Biochemist: The target is the bacterial phosphonate C-P lyase system protein PhnG, and the binder is a 64-residue minibinder. What surface does it cover?

Target: MNKLSRGERSELLAATDPDLLTAMGDLCLQGIDNPEIITGPQVGTVVLTLREPIEEKRFHLGEVLATKTEVMHRGTQGWALLMGDNPIASLAAAICDAEIEAGGPYAADVEMLLGETTQKIQNQRAAEWQELSETIVNFEAIE

Starting binder: QLSFAALQRLFPGLEIEFRPFPPSPSEEEAEEALEEARSSRGSAIEEMALEAYLAEIRRRRRRR

The predicted pose of the binder on its target:
């Protein structure tokens, strides 16, 4: 796919190495004033609830530590929700999101970084599934 | 390296809700961290994050 959707971009940013995100965020700010921060960075939890499709029962799966940031960068809103206590990376991710959306001078550089992340995501999905199943989702045994 | 989008694709019917914590480091701890970041010529992103954090702490104190 030659162009990422906003949602695909958000997924890739969330999966990108935090140090690489921070360096890319710093690049996106070169030569301009700092962006306006709309929200955060805020550390908190994401509450996970699964709606069972047959009887529509809701099961609390757990809560995951996360960091949310929203900015206005180059006149464009950017946002990120990253797992973990990651305020610096979350802010960088929100700036990178807006950089691409605005078509800024470093949008191509951000897209290249996300391409590298795409490869990592595909290779790691099976491992993440196995770990998630063992750690977070075992509610069928509870019922 | 899980992401919330990946989880939502794997579990149709997964609902997520973000609930922020109140700021936890003290104003003094945040001020010290900001000064260290500025003196080390570190990341502009790091300085922004600390400045935003301080602004939120101070904003909450003014509402009292």
């Amino acid at each position: 796919m030659n162009k990422l959707s906003r949602g695909e971009r958000s997924e890739l940013l969330a999966a990108t190495d935090p140090d690489l995100l921070t360096a890319m965020g710093d690049l996106c700010l070169q030569g301009i004033d700092n962006p306006e921060i709309i929200t955060g960075p805020q550390v908190g939890t994401v509450v996970l609830t699964l709606r069972e499709p047959i009887e529509e029962k809701r099961f609390h799966l757990g809560e995951v530590l996360a960091t949310k940031t929203e900015v206005m960068h180059r006149g464009t809103q950017g946002w990120a929700l990253l797992m973990g206590d990651n305020p610096i990376a979350s802010l960088a991710a929100a700036i990178c999101d807006a950089e691409i959306e605005a078509g800024g001078p470093y949008a191509a550089d951000v897209e290249m970084l996300l391409g590298e992340t795409t490869q990592k995501i595909q290779n790691q999905r099976a491992a993440e599934w196995q770990e998630l199943s063992e750690t977070i989702v075992n509610f069928e045994a509870i019922e | 390296q899980l992401s919330f989008a990946a989880l939502q694709r794997l579990f149709p019917g997964l609902e997520i809700e973000f609930r922020p914590f109140p700021p936890s480091p003290s104003e003094e701890e945040a001020e010290e961290a900001l000064e260290e970041a500025r003196s080390s010529r570190g990341s502009a992103i790091e300085e922004m994050a600390l400045e935003a954090y301080l602004a939120e702490i101070r904003r909450r104190r003014r509402r009292r």

Structural biologist: It covers a sheet and the neighboring helices. The binder's strand pairs, backbone to backbone, with the target's Val43 to Arg51, while binder Phe4 lies against Val46, Leu48, Val64, Ala66, Leu81 and Met83. The binder's third helix begins at the target's Asp26 and runs past Ile88 and Leu91. All structures and binding changes here are computed predictions, not measurements.

Biochemist: Each mutant is compared with the template, the best design so far. What does the replacement A49F do?

Structural biologist: Binder Ala49, in the third helix, touches the target's Ile88. Predicted binding is essentially unchanged, so the template stays. The ring reaches target Pro41 and Pro87 instead, suggesting room for bulk but little reward.

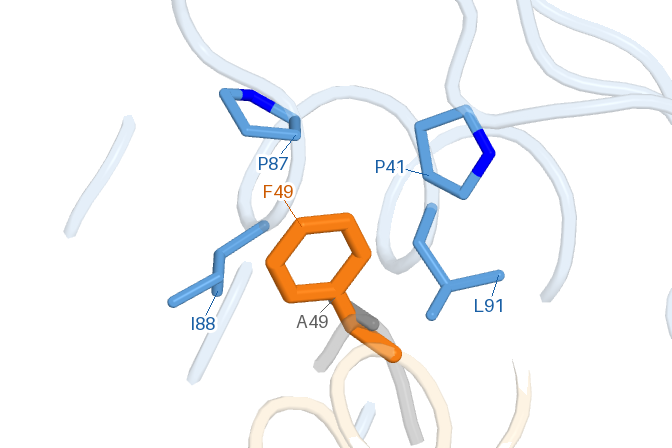
A49F near target Pro41, Pro87 and Ile88, with the old side chain gray, the new one orange and target residues blue. In every panel, a dashed line is a polar contact in that particular model; the description keeps to bonds found in a majority of the models.

Biochemist: And A49F together with F18S?

Structural biologist: Binder Phe18, on the strand, lies against target Gln42, Gly44, Ala66, Lys68 and Leu81, while Ala49 meets Ile88. This mutant ranks lower, and the model cannot place it reliably. Since A49F alone is tolerated, the likely cause is that small, polar serine cannot cover the ring's patch.

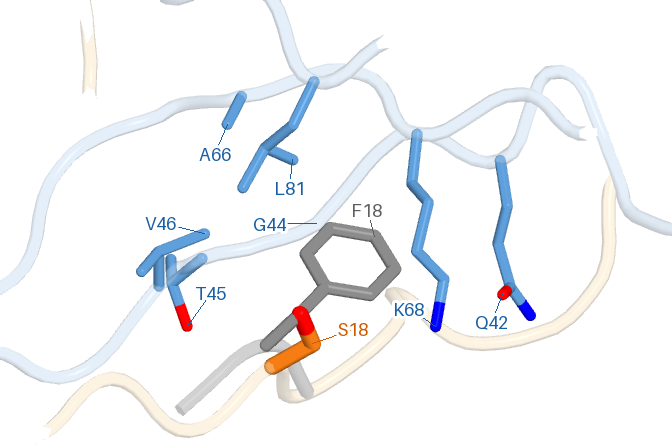
F18S with target Gln42, Gly44, Ala66, Lys68 and Leu81.

Biochemist: What about F21L with M48L?

Structural biologist: Binder Phe21, just past the strand, makes a backbone hydrogen bond to target Val43 and touches Val43, Gly44, Thr45 and Leu65. Met48, in the third helix, meets target Asn34, Pro35, Ile37 and Leu91. The pair comes out ahead in the prediction and becomes the template. Leu21 keeps the hydrogen bond but rests only on Gly44, and Leu48 keeps methionine's partners. The contacts don't explain the gain, and neither replacement can be credited alone.

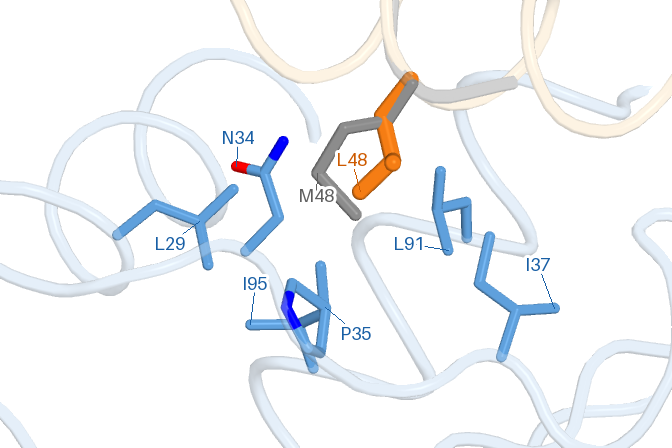
M48L with target Asn34, Pro35, Ile37 and Leu91.

Biochemist: How do I16F and A52S fare?

Structural biologist: Binder Ile16, on the strand, sits against target Val46 and Leu48, while Ala52 in the third helix only grazes Ile37, Gly40 and Pro41. The mutant ranks level with the template and is set aside. Phe16 keeps the same hydrophobic partners, and Ser52 hydrogen-bonds to the backbone of Gly40, perhaps only repaying the cost of taking its hydroxyl from water.

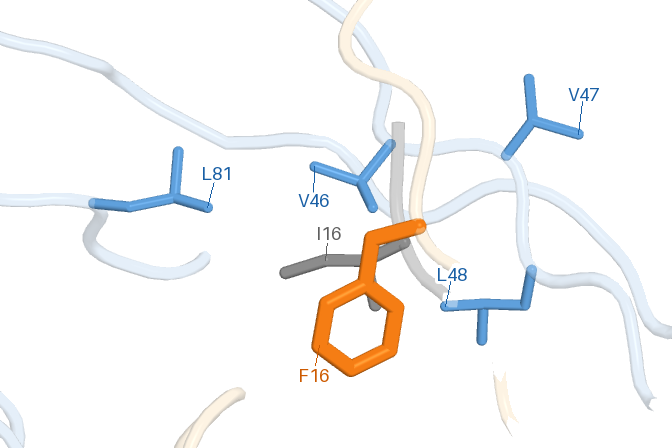
I16F with target Val46, Leu48 and Leu81.

Biochemist: Suppose a charge is reversed, with E15K alongside L21M?

Structural biologist: Binder Glu15 pairs its backbone with target Thr49 and forms salt bridges to Arg51 and Arg58. Leu21 contacts Val43 and Gly44. Predicted affinity is about the same, and neither replacement is kept. Lys15 loses the bridges and puts a positive charge near Arg58, but its backbone bond survives, and Met21 mirrors leucine's contacts. Those bridges may be too exposed to water to matter much.

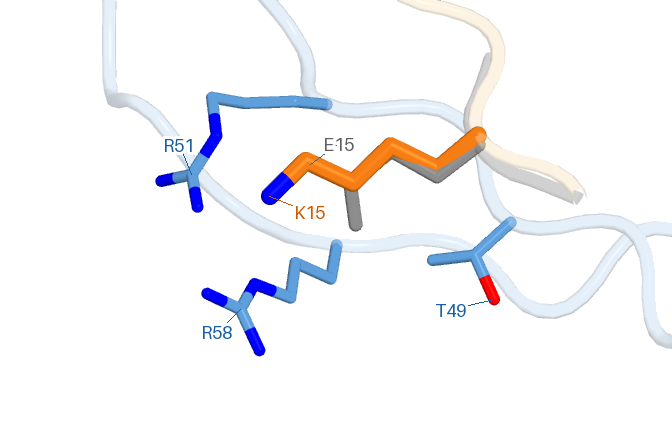
E15K with target Thr49, Arg51 and Arg58.

Biochemist: What happens with L7F and L21E?

Structural biologist: Binder Leu7, in the first helix, touches target Met83, and Leu21 has its backbone bond to Val43 and contact with Gly44. This mutant is inferior by the score. Phe7 still reaches Met83, but Glu21 loses the bond and hardly meets either residue, although binder Glu56 gains a hydrogen bond to target Gln42. A charge at 21 may loosen the end of the strand, though L7F could share the blame.

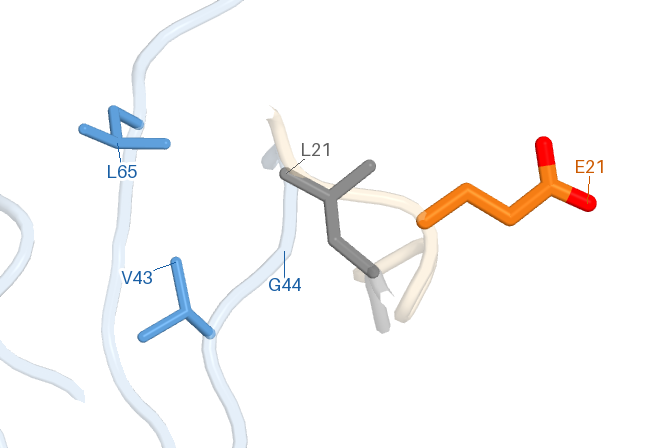
L21E with target Val43, Gly44 and Leu65.

Biochemist: And I45V on its own?

Structural biologist: Binder Ile45, near the start of the third helix, nestles among target Gly25, Asp26, Leu29, Ile88, Leu91 and Ala92, and its backbone hydrogen-bonds to Asp26. Predicted binding is improved, making this the new template. Valine gives up Leu29 and Ile88 but retains the rest, including the hydrogen bond. The site is probably snug, so one carbon fewer may let the helix seat more comfortably.

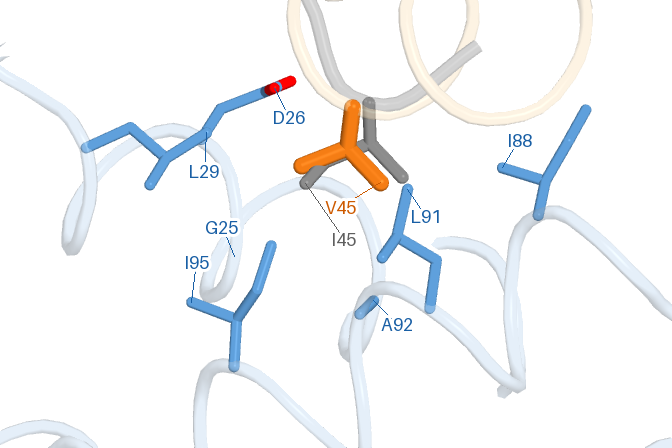
I45V with target Gly25, Asp26, Leu29, Ile88, Leu91 and Ala92.

Biochemist: What does valine do on the strand, as F18V?

Structural biologist: In this template, binder Phe18 spans target Gln42, Val43, Gly44, Lys68 and Leu81. Predicted affinity is lower. Val18 reaches only Leu81, and binder Ile16 loses target Leu48, though Glu15 gains contact with Thr49. Taken with the serine mutant, this suggests that the patch needs a broad side chain, and being hydrophobic is not enough.

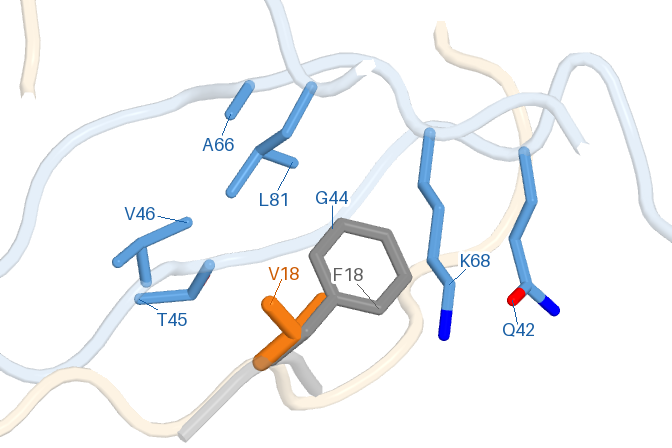
F18V with target Gln42, Gly44, Lys68 and Leu81.

Biochemist: How about L2R with I16L?

Structural biologist: Binder Leu2 leans on target Met83, and Ile16 on Val46 and Leu48. The ranking hardly moves, so the template stands. Arg2 only brushes Met83, and Leu16 keeps just Val46, so the lost contacts seem to contribute little.

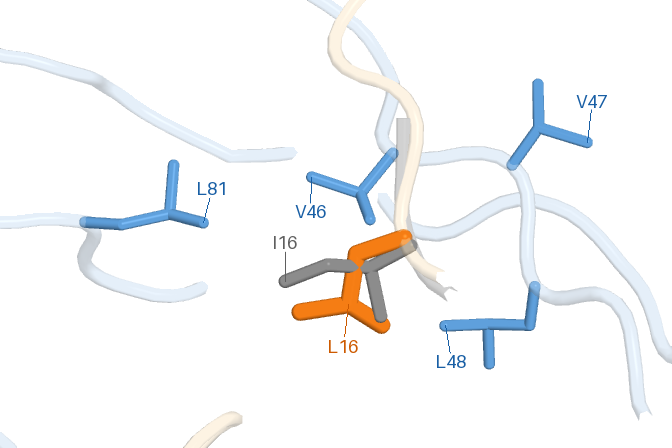
I16L with target Val46, Leu48 and Leu81.

Biochemist: What comes of Y53I with R63A?

Structural biologist: Both are in the binder's third helix, where Tyr53 skims target Pro41 and Val43 and Arg63 has no lasting target contact. The mutant is far superior by the score and takes over as template. Ile53 settles against target Pro87, while Ala63 stays clear of the target. A compact hydrophobic group may suit that proline, and alanine may steady the helix by thinning a run of arginines, but their contributions can't be separated.

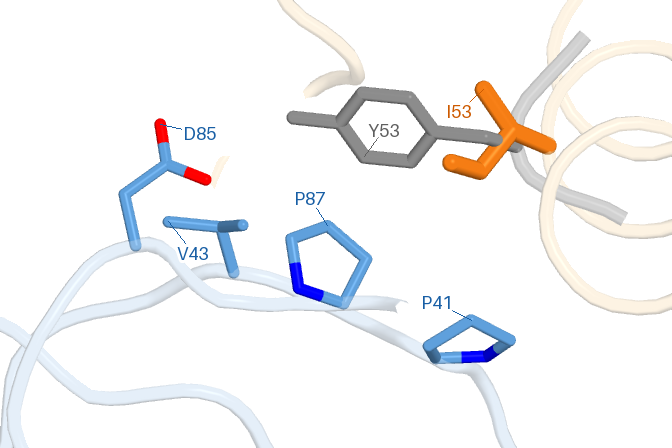
Y53I with target Pro41, Val43 and Pro87.

Biochemist: What does S39R change?

Structural biologist: Binder Ser39, in the second helix, makes no persistent contact with the target. Predicted binding is unchanged, and the serine stays. Arginine finds no partner either, which probably explains the indifference.

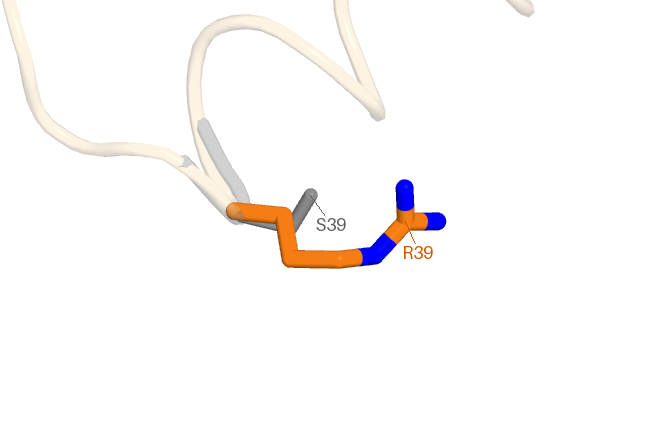
S39R, with no target residue close enough to be drawn.

Biochemist: And Q1P with L2R, at the amino terminus?

Structural biologist: Binder Gln1 touches target Ala15, and Leu2 touches Met83. The prediction shows a tie, so neither is adopted. The positions roughly swap partners, with Pro1 just brushing Met83 and Arg2 resting on Ala15, as might be expected of a flexible chain end.

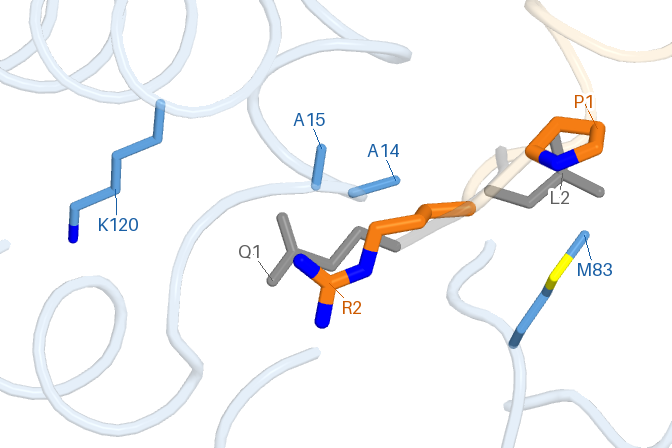
Q1P and L2R with target Ala14, Ala15 and Met83.

Biochemist: What about L21F with V45L?

Structural biologist: Binder Leu21 contacts target Val43 and Gly44, while Val45 sits among Gly25, Asp26, Leu91 and Ala92. This pair comes out behind in the prediction. Phe21 regains its original contacts, and Leu45 adds target Thr22 and Ile88. Further along, binder Ala52 meets Ile37, but Ile53 loses Pro87. Extra bulk may shift the helix, consistent with a snug site at 45, though either replacement could be responsible.

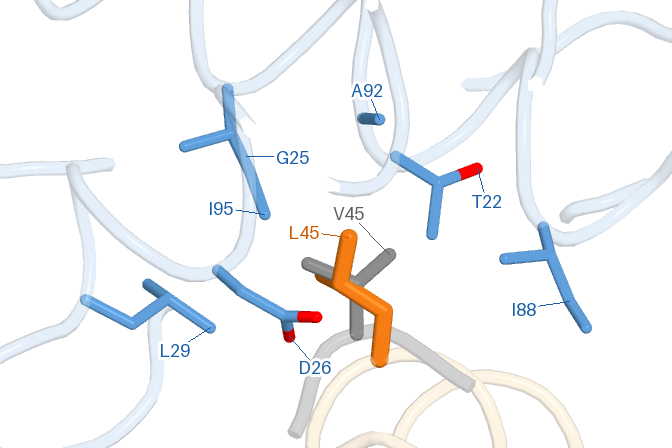
V45L with target Thr22, Gly25, Asp26, Ile88 and Ala92.

Biochemist: What does I16L do alone?

Structural biologist: Binder Ile16 still rests on target Val46 and Leu48. The mutant ranks neither higher nor lower to speak of, and isoleucine remains. Leucine touches only Val46. With phenylalanine also tolerated, this position appears to accept varied hydrophobic shapes.

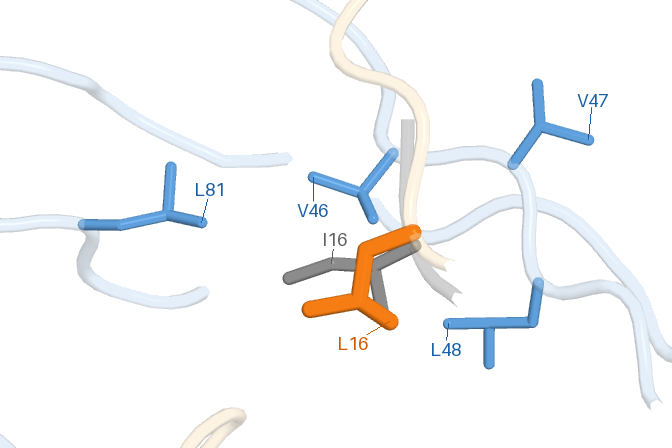
I16L with target Val46, Val47 and Leu48.

Biochemist: And removing a charge with E35A?

Structural biologist: Binder Glu35, in the second helix, has no regular partner on the target. Predicted affinity stays much the same, as does the template. Alanine makes no steady contact either, so this position presumably lies outside the interface.

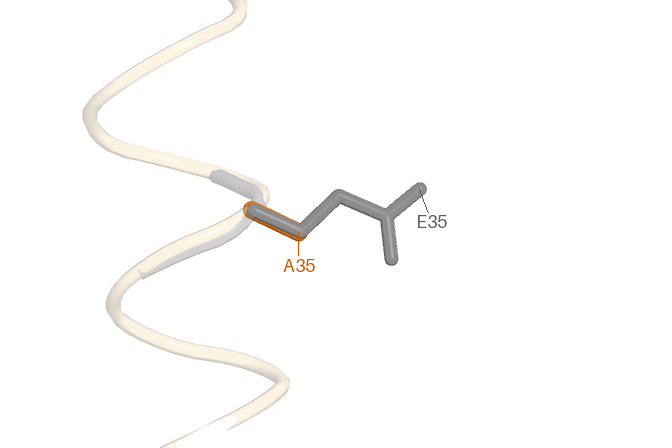
E35A, with no target residue near enough to show.

Biochemist: How does E46P fare?

Structural biologist: Binder Glu46, in the first turn of the third helix, lies against target Ile88. Predicted binding is sharply reduced, and no trustworthy bound arrangement emerges. Proline restricts the backbone and lacks an amide hydrogen, so it may distort the turn where binder Ser43, Ala44 and Val45 hydrogen-bond to target Asp26.

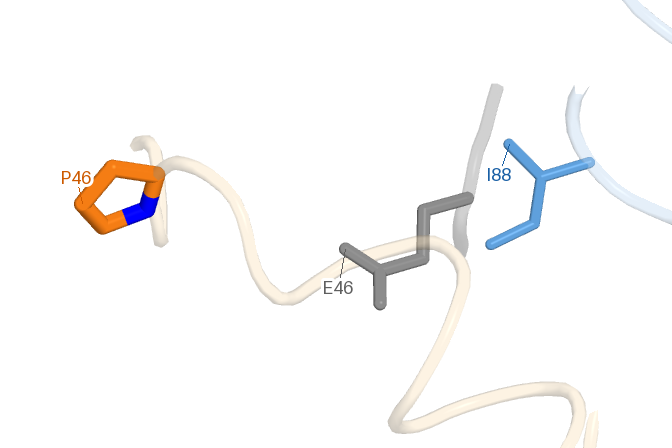
E46P laid onto the earlier design's pose, beside target Ile88.

Biochemist: What about I16L combined with S26T?

Structural biologist: Binder Ile16 meets target Val46 and Leu48, whereas Ser26, in a loop, has no stable target contact. The mutant is on a par with the template by the score and isn't kept. Leu16 again holds only Val46, and Thr26 stays off the target, so threonine seems to add nothing.

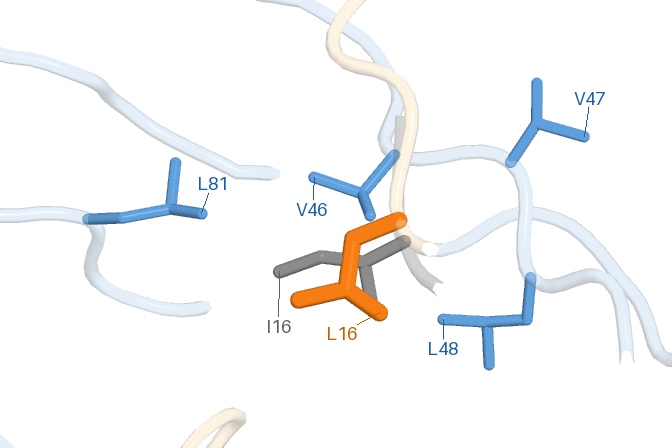
I16L with target Val46, Val47, Leu48 and Leu81.

Biochemist: Which design is best overall?

Structural biologist: The template carrying F21L, I45V, M48L, Y53I and R63A. It ranks far higher than the start, and its interface is predicted with confidence.

Final binder: QLSFAALQRLFPGLEIEFRPLPPSPSEEEAEEALEEARSSRGSAVEELALEAILAEIRRRRRAR

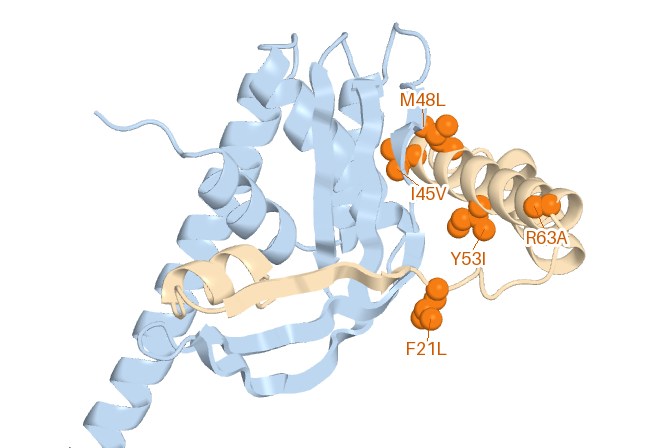
The whole final complex, with the target pale blue, the binder pale orange and side chains that differ from the start as orange spheres.

Biochemist: So what does this target want from a binder?

Structural biologist: The predictions favor a strand paired with the target's Val43 to Arg51, with a broad ring at binder position 18, a hydrophobic residue at 16, and leucine or methionine at 21. Binder Phe4 also covers much of the hydrophobic sheet, though it is never varied. In the third helix, they favor hydrogen bonds from positions 43 to 45 to target Asp26, and a small branched side chain at 45. Leucine at 48, against target Ile37 and Leu91, and isoleucine at 53, against Pro87, belong to the best design, though each arrives with a second replacement. The amino terminus, the charge at 15 and the outlying positions 26, 35 and 39 look permissive. The predictions argue against shrinking Phe18 or putting proline at 46 and, less certainly, against a negative charge at 21 or added bulk at 21 and 45 together.